The target is an EthD domain-containing protein from Skermanella.

Target sequence: MFTLALLLYRKPGTSTQEYQTYWHDVHGPIAAKIPGLKGYVQLHGQPDAEGNLPVDGIAQLTFDSEDAMKAGFGSPEGKAALDDVANFADTSRLVSVPVNPRTIV

Starting nanobody, numbered sequentially along the chain: EVQLVESGGGLVQPGRSLTLSCAASGFSFSENYAGWYRQAPGKQRELVAAIFYESISYADSVKGRFTISRDNAKNSIYLQMNSLRPEDTALYYCAALVFRRGVMRFYWGQGTQVTVSS

Here is the predicted structure of the unmutated complex.
Amino acid sequence: MFTLALLLYRKPGTSTQEYQTYWHDVHGPIAAKIPGLKGYVQLHGQPDAEGNLPVDGIAQLTFDSEDAMKAGFGSPEGKAALDDVANFADTSRLVSVPVNPRTIV
Amino acid sequence: EVQLVESGGGLVQPGRSLTLSCAASGFSFSENYAGWYRQAPGKQRELVAAIFYESISYADSVKGRFTISRDNAKNSIYLQMNSLRPEDTALYYCAALVFRRGVMRFYWGQGTQVTVSS
Repeated sequence: MFTLALLLYRKPGTSTQEYQTYWHDVHGPIAAKIPGLKGYVQLHGQPDAEGNLPVDGIAQLTFDSEDAMKAGFGSPEGKAALDDVANFADTSRLVSVPVNPRTIV
Repeated sequence: EVQLVESGGGLVQPGRSLTLSCAASGFSFSENYAGWYRQAPGKQRELVAAIFYESISYADSVKGRFTISRDNAKNSIYLQMNSLRPEDTALYYCAALVFRRGVMRFYWGQGTQVTVSS
């Protein structure tokens, strides 16, 4: 199993609600079509009382292997998902890291 | 070190053409998602054209007028911009999504200005 955590930040000048709605309702179905994707979780940030967020969201994507991940993103569906990121997220701040999810409860 | 260097911007009249170039070091365009983005004053940055392996895409506003291409020998991508309009005025950025040592990140050039005006 190979899991990525993508750190996402909303485009400057967009509201949290605009960002969350697009990410879930528009981007989500596009990204779900990536071949070899075995798990896809969107962690939507919840602003504090002042409306502050250090990270606007985290996407968790799971594939069978690193090679499966590369093949999925390299497909036409993967490219479509990558193209669409610019419609809701600040691509200048996008970063992913490989992670090992561990469920305690 | 990953670097992207754009060139080819300038002032042109509407209806004219311009070619942007982007040379990369530290990674290969042949294996990484890459493209051209633009940002007009007071506007958000938007994708103009992207290339990844054999797949190419364009924003609707530029289809039929702009062409992205890649030269793997020079490790460069290009944006041929034909039939330029005043609304194409923007700072144009070259960018790539680079996978290195398990980390995936966008890298950006400094941008090259394109101004379309009478």

All structures and outcomes here were computed rather than measured, with each effect reflecting how a predicted interface scored.

## Candidate 1: A50Q/F99Y

A50 in CDR2 only grazed target K79 and D83, while F99 in CDR3 lay against the target's helical residues E66, M69 and K70. With A50Q/F99Y, the design scored far below the starting sequence, which remained the baseline. The prediction gave no reliable placement for the binder. Glutamine may have been too large for position 50, but the effects of the two swaps could not be separated.

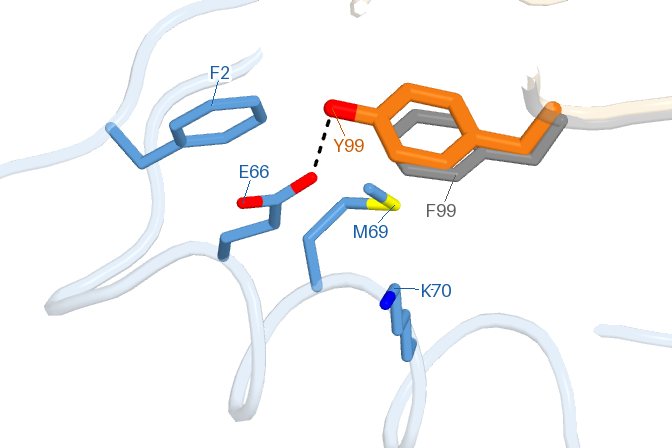
F99Y beside target F2, E66, M69 and K70, with the old side chain in gray, the new one in orange and target residues in blue. In every panel, a dashed line is a polar contact in that particular model; the text follows the consensus of the predictions, so the two can differ.

## Candidate 2: F52L

F52L replaced a CDR2 ring that had rested on target F73, G74, K79 and L82. This candidate scored above the baseline and took its place. Leucine kept only the G74 and K79 contacts, and binder Y33 gained a hydrogen bond to the backbone of target D83. A less bulky side chain probably let the neighboring loops settle better against this helical surface.

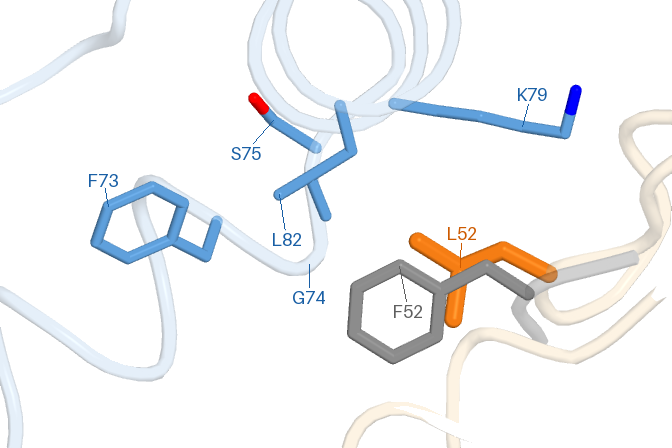
F52L with target F73, G74, S75, K79 and L82.

## Candidate 3: I51N/G102M

Both swaps involved marginal contacts: I51 in CDR2 brushed target K79, and G102 in CDR3 brushed target L4, S96 and P98. The pair scored below the baseline and was dropped. M102 settled against P98, while N51 stayed at the fringe of K79. These contacts did not explain the decline, though a polar residue at 51 may have disturbed the nanobody's own packing.

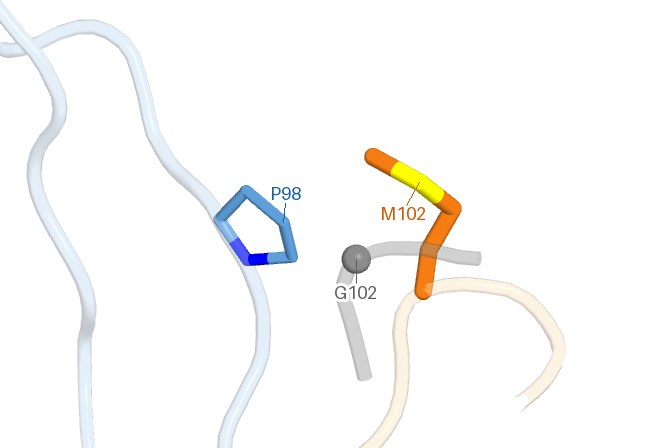
G102M next to target P98.

## Candidate 4: A50E/R105S

A50E put an acid where CDR2 skimmed target K79 and D83, and R105S shortened a CDR3 residue that leaned on target V95. The result fell far below the baseline, with no dependable model of the complex. Both candidates that enlarged A50 had now fared badly, suggesting limited room there. Repulsion from D83 or loss of the V95 contact could also have contributed.

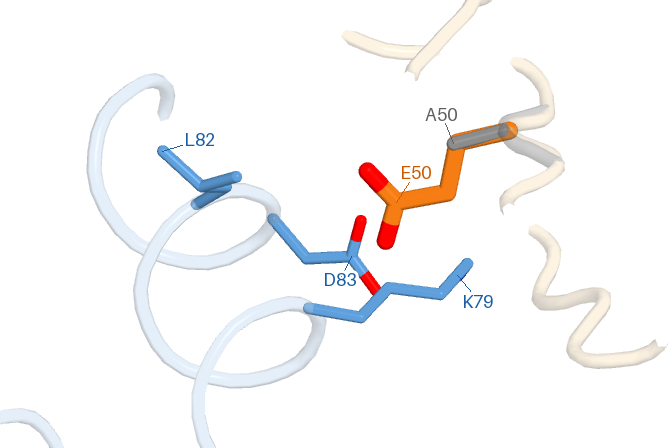
A50E laid onto the earlier design's pose, near target K79, L82 and D83.

## Candidate 5: F99Y/G102R

In CDR3, F99 lay on target E66, M69 and K70, and G102 hardly reached target L4, S96 and P98. F99Y/G102R scored above the baseline, and both swaps were carried forward. Y99 preserved the ring's contacts and added a hydrogen bond to E66. R102 met target P98, and binder M104 picked up target M69. A hydroxyl and a positive charge both plausibly suited the area around acidic E66, so neither earned sole credit. Tyrosine's acceptance here also pointed to A50Q as the trouble in candidate 1.

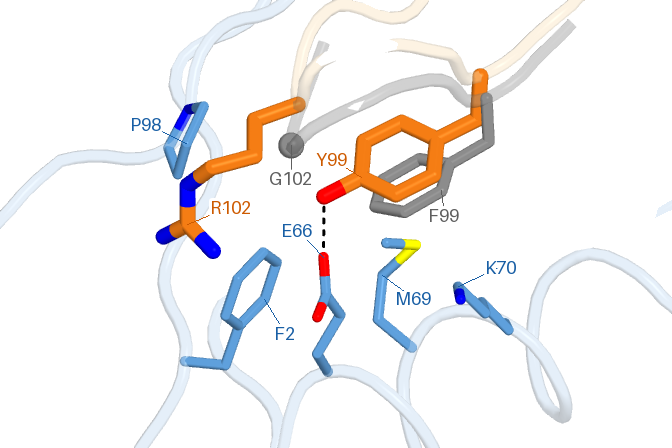
F99Y/G102R with target F2, E66, M69, K70 and P98.

## Candidate 6: I56D/R102K

I56 in CDR2 made only glancing contact with target K79, and R102 sat against target P98. After I56D/R102K, the design scored about level with the baseline, and neither swap was kept. K102 retained P98 and formed a salt bridge with target E66, while D56 remained peripheral. Lysine seemed a reasonable substitute for arginine, as both are long and positively charged.

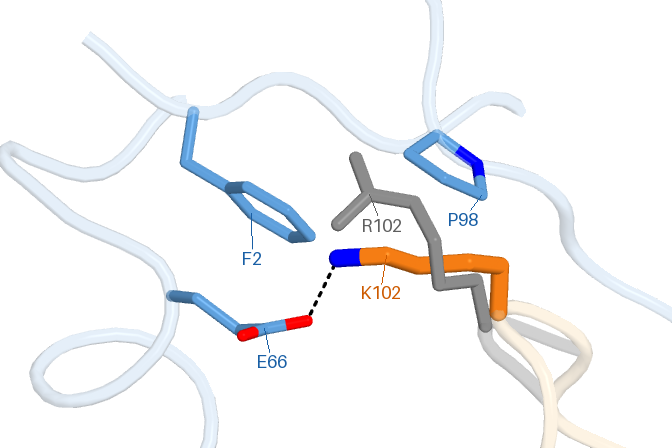
R102K among target F2, E66 and P98.

## Candidate 7: S55T

S55T added a methyl group to a CDR2 residue touching target K79. The score was essentially unchanged, so the baseline kept serine. Threonine made the same contact, and its extra carbon apparently found little to do.

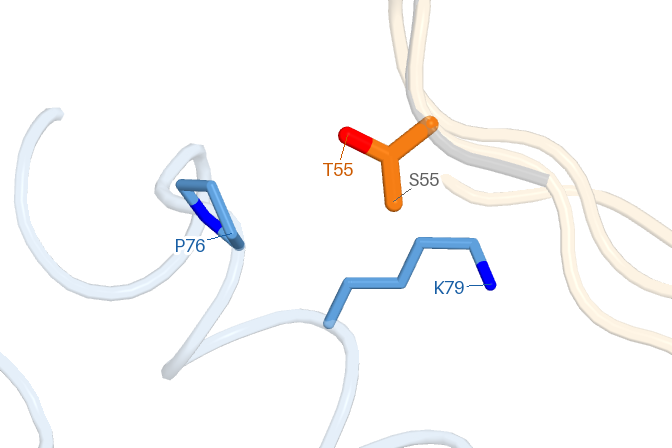
S55T beside target P76 and K79.

## Candidate 8: R102E/F106K

R102E reversed the charge next to target P98, and F106K replaced a CDR3 ring resting on target T91 and L94. Together they scored far below the baseline, and the binder's position became uncertain. Glutamate could have been repelled by target E66, and lysine could have put a charge into a spot suited to nonpolar packing. Either might have been enough.

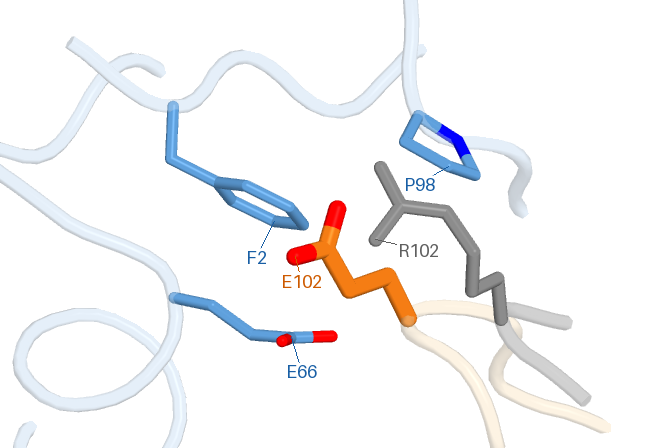
R102E superimposed on the earlier design's pose, with target F2, E66 and P98.

## Candidate 9: L52T/Y99R

Binder L52 had touched target G74 and K79, while Y99 had covered target E66, M69 and K70 and hydrogen-bonded to E66. L52T/Y99R landed far below the baseline. No trustworthy arrangement of the two chains emerged. Arginine may have been a poor replacement for the ring, especially beside positive K70, although threonine's share of the loss was unknown.

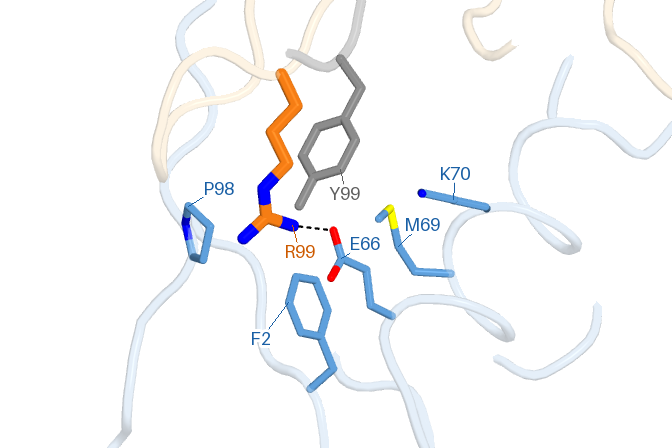
Y99R with target F2, E66, M69, K70 and P98.

## Candidate 10: S57R/R102I

S57 in CDR2 hydrogen-bonded to target K79 and D83, and R102 contacted target P98. Swapping them to arginine and isoleucine sent the score far below the baseline and left the binding mode unresolved. A long cation at 57 probably could not reproduce serine's short-range bonds next to K79. Removing the charge at 102 may have added to the cost.

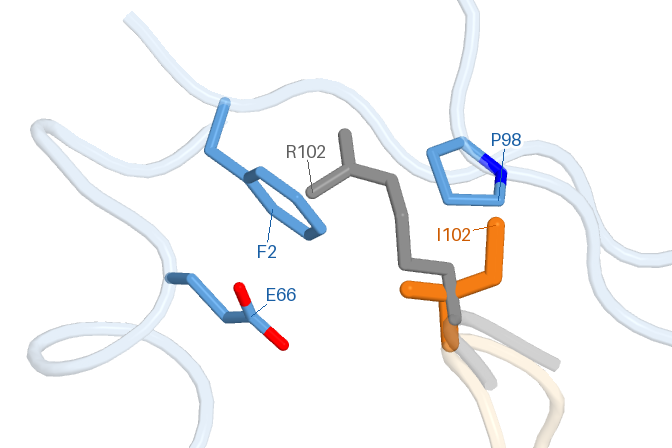
R102I near target F2, E66 and P98.

## Candidate 11: Y33R/L52F

Y33 in CDR1 lay across target K79, L82 and D83, hydrogen-bonding to the side chain and backbone of D83. Y33R came with L52F, which restored the original ring where leucine met target G74 and K79. This candidate scored far below the baseline.

R33 formed a salt bridge with D83 but lost tyrosine's packing, and F52 touched the same residues as leucine had. Binder L47 and Y53 lost their respective contacts with target D83 and G74, and binder S57 lost its bond to K79. A new backbone hydrogen bond between binder F106 and target L94 did not compensate. Undoing candidate 2 likely cost something, but the size of the drop suggested that Y33's ring mattered too.

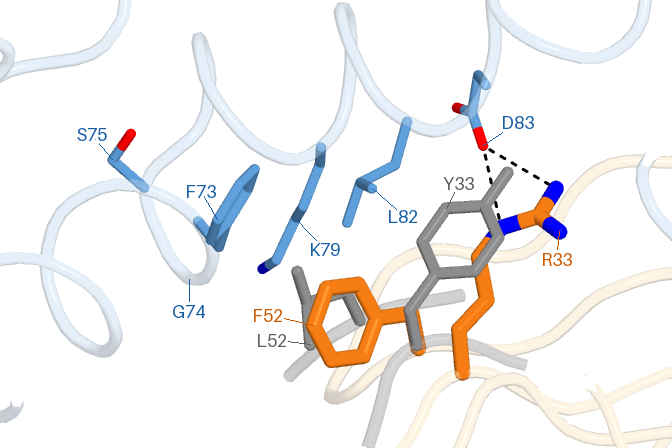
Y33R/L52F with target F73, G74, S75, K79, L82 and D83.

## Candidate 12: M104D

M104 in CDR3 nestled against target M69 and F73 while its backbone paired with that of S96, on a target strand. M104D alone scored far below the baseline. The backbone pairing survived, but both side-chain contacts vanished. The likely penalty was placing a short, charged group against a hydrophobic patch.

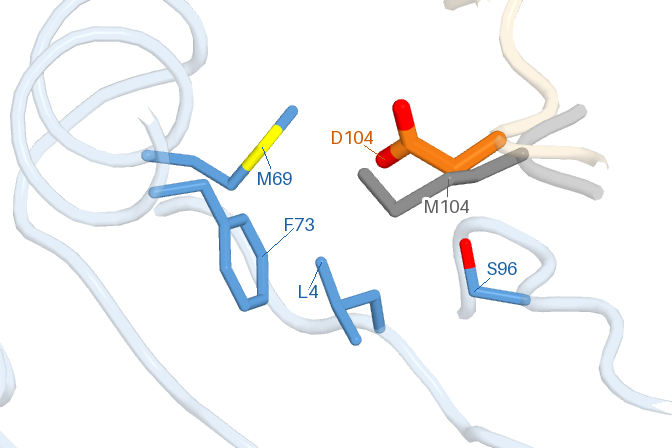
M104D among target L4, M69, F73 and S96.

## Candidate 13: L52Q

L52Q introduced an amide where leucine contacted target G74 and K79. It scored on a par with the baseline and was not adopted. Glutamine held both contacts and added a hydrogen bond to the backbone of target F73. Size and shape therefore seemed to matter more here than hydrophobicity.

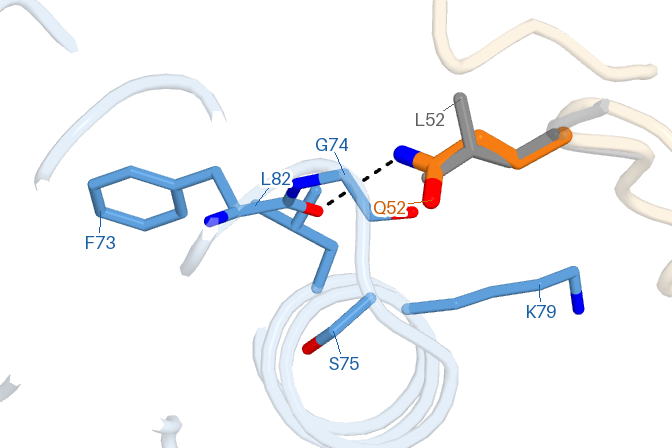
L52Q beside target F73, G74, S75, K79 and L82.

## Candidate 14: L97W/M104I

Within CDR3, L97 touched target L82, and M104 engaged target M69, F73 and S96. L97W/M104I roughly matched the baseline, which stayed in place.

W97 spread over target L82, V85, T91 and L94 and hydrogen-bonded to the L82 backbone. I104 traded M69 and F73 for L82, keeping a hydrogen bond to S96, and binder V103 reached target P98. However, binder Y33 lost its bond to the target D83 backbone, and binder R105 and W108 lost target V95 and T91, respectively. The gains and losses may have cancelled out.

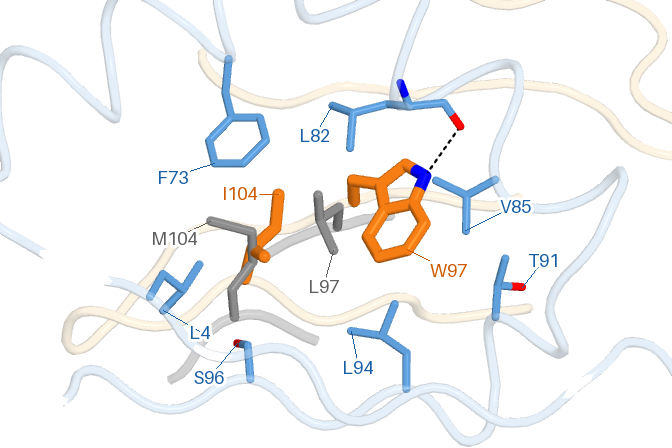
L97W/M104I with target L4, F73, L82, V85, T91, L94 and S96.

## Candidate 15: S55T/V98L

S55T, beside target K79, returned together with V98L, at a CDR3 position with no persistent target contact. The combination scored above the baseline and replaced it. T55 still touched K79 and L98 made no lasting contact, so the interface offered no direct explanation. Since S55T alone had been neutral on the same baseline, V98L was the likely source, perhaps by supporting the shape of CDR3.

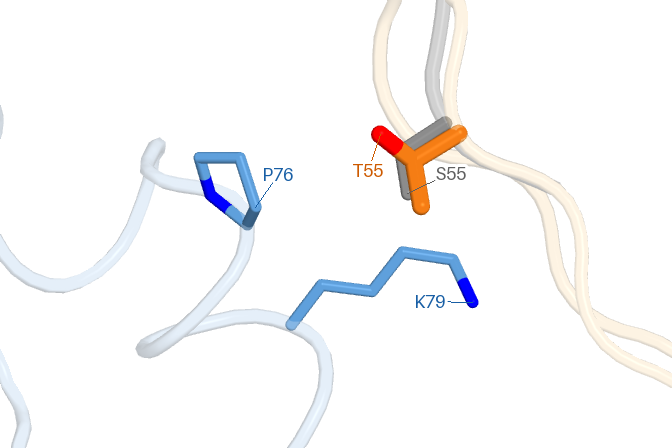
S55T with target P76 and K79.

## Candidate 16: L52W

L52W placed a large double ring where leucine met target G74 and K79. The score dropped far below the baseline. Tryptophan also reached target F73 and L82, as the starting phenylalanine had, but binder Y53 lost G74. Its bulk probably kept CDR2 from seating well despite the extra contacts.

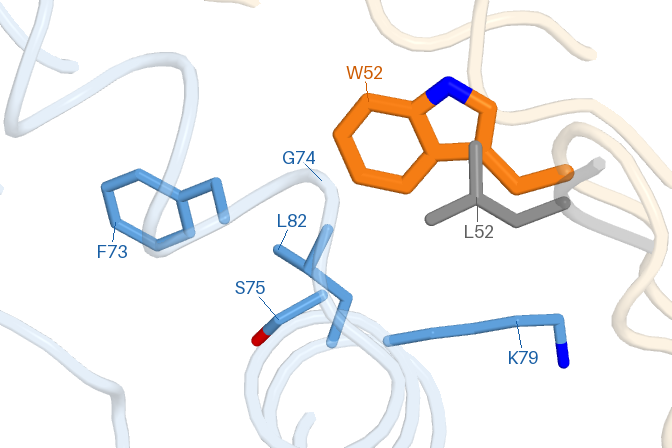
L52W against target F73, G74, S75, K79 and L82.

## The final design and what the predictions favored

Candidate 15 was the best overall, carrying F52L/S55T/V98L/F99Y/G102R. It scored far above the start, with a confidently predicted interface.

Final sequence: EVQLVESGGGLVQPGRSLTLSCAASGFSFSENYAGWYRQAPGKQRELVAAILYETISYADSVKGRFTISRDNAKNSIYLQMNSLRPEDTALYYCAALLYRRRVMRFYWGQGTQVTVSS

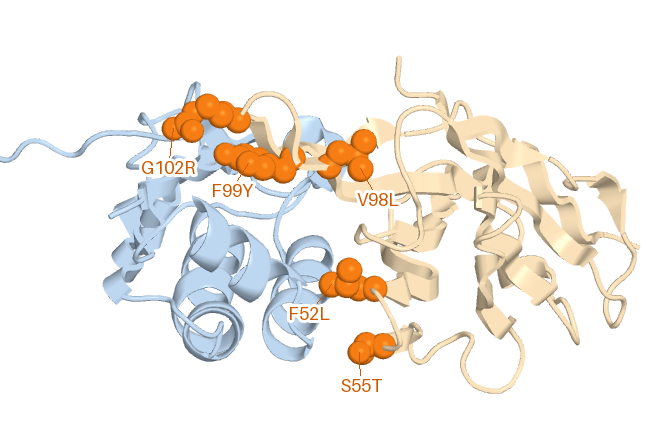
The whole final complex, with the target in pale blue, the binder in pale orange and side chains that differ from the start as orange spheres.

Around target G74, K79, L82 and D83, the predictions favored a binder with tyrosine at 33, a medium-sized leucine or glutamine at 52, and small residues at 50 and 57. Near target E66 and P98, they favored tyrosine at binder position 99 together with arginine or lysine at 102. Position 104 called for a hydrophobic side chain, with its backbone bonded to target S96. The best design also kept binder L97 on target L82 and binder F106 and W108 on target T91, while leucine at 98 appeared to help indirectly.

The clearest things to avoid were aromatic bulk at 52 and aspartate at 104, each tested alone. Paired swaps gave less certain warnings against enlarging A50, arginine at 33, 57 or 99, an acid at 102 and lysine at 106. Extra contacts or a new salt bridge did not by themselves improve predicted binding, and preserving the fit of neighboring residues seemed to matter more.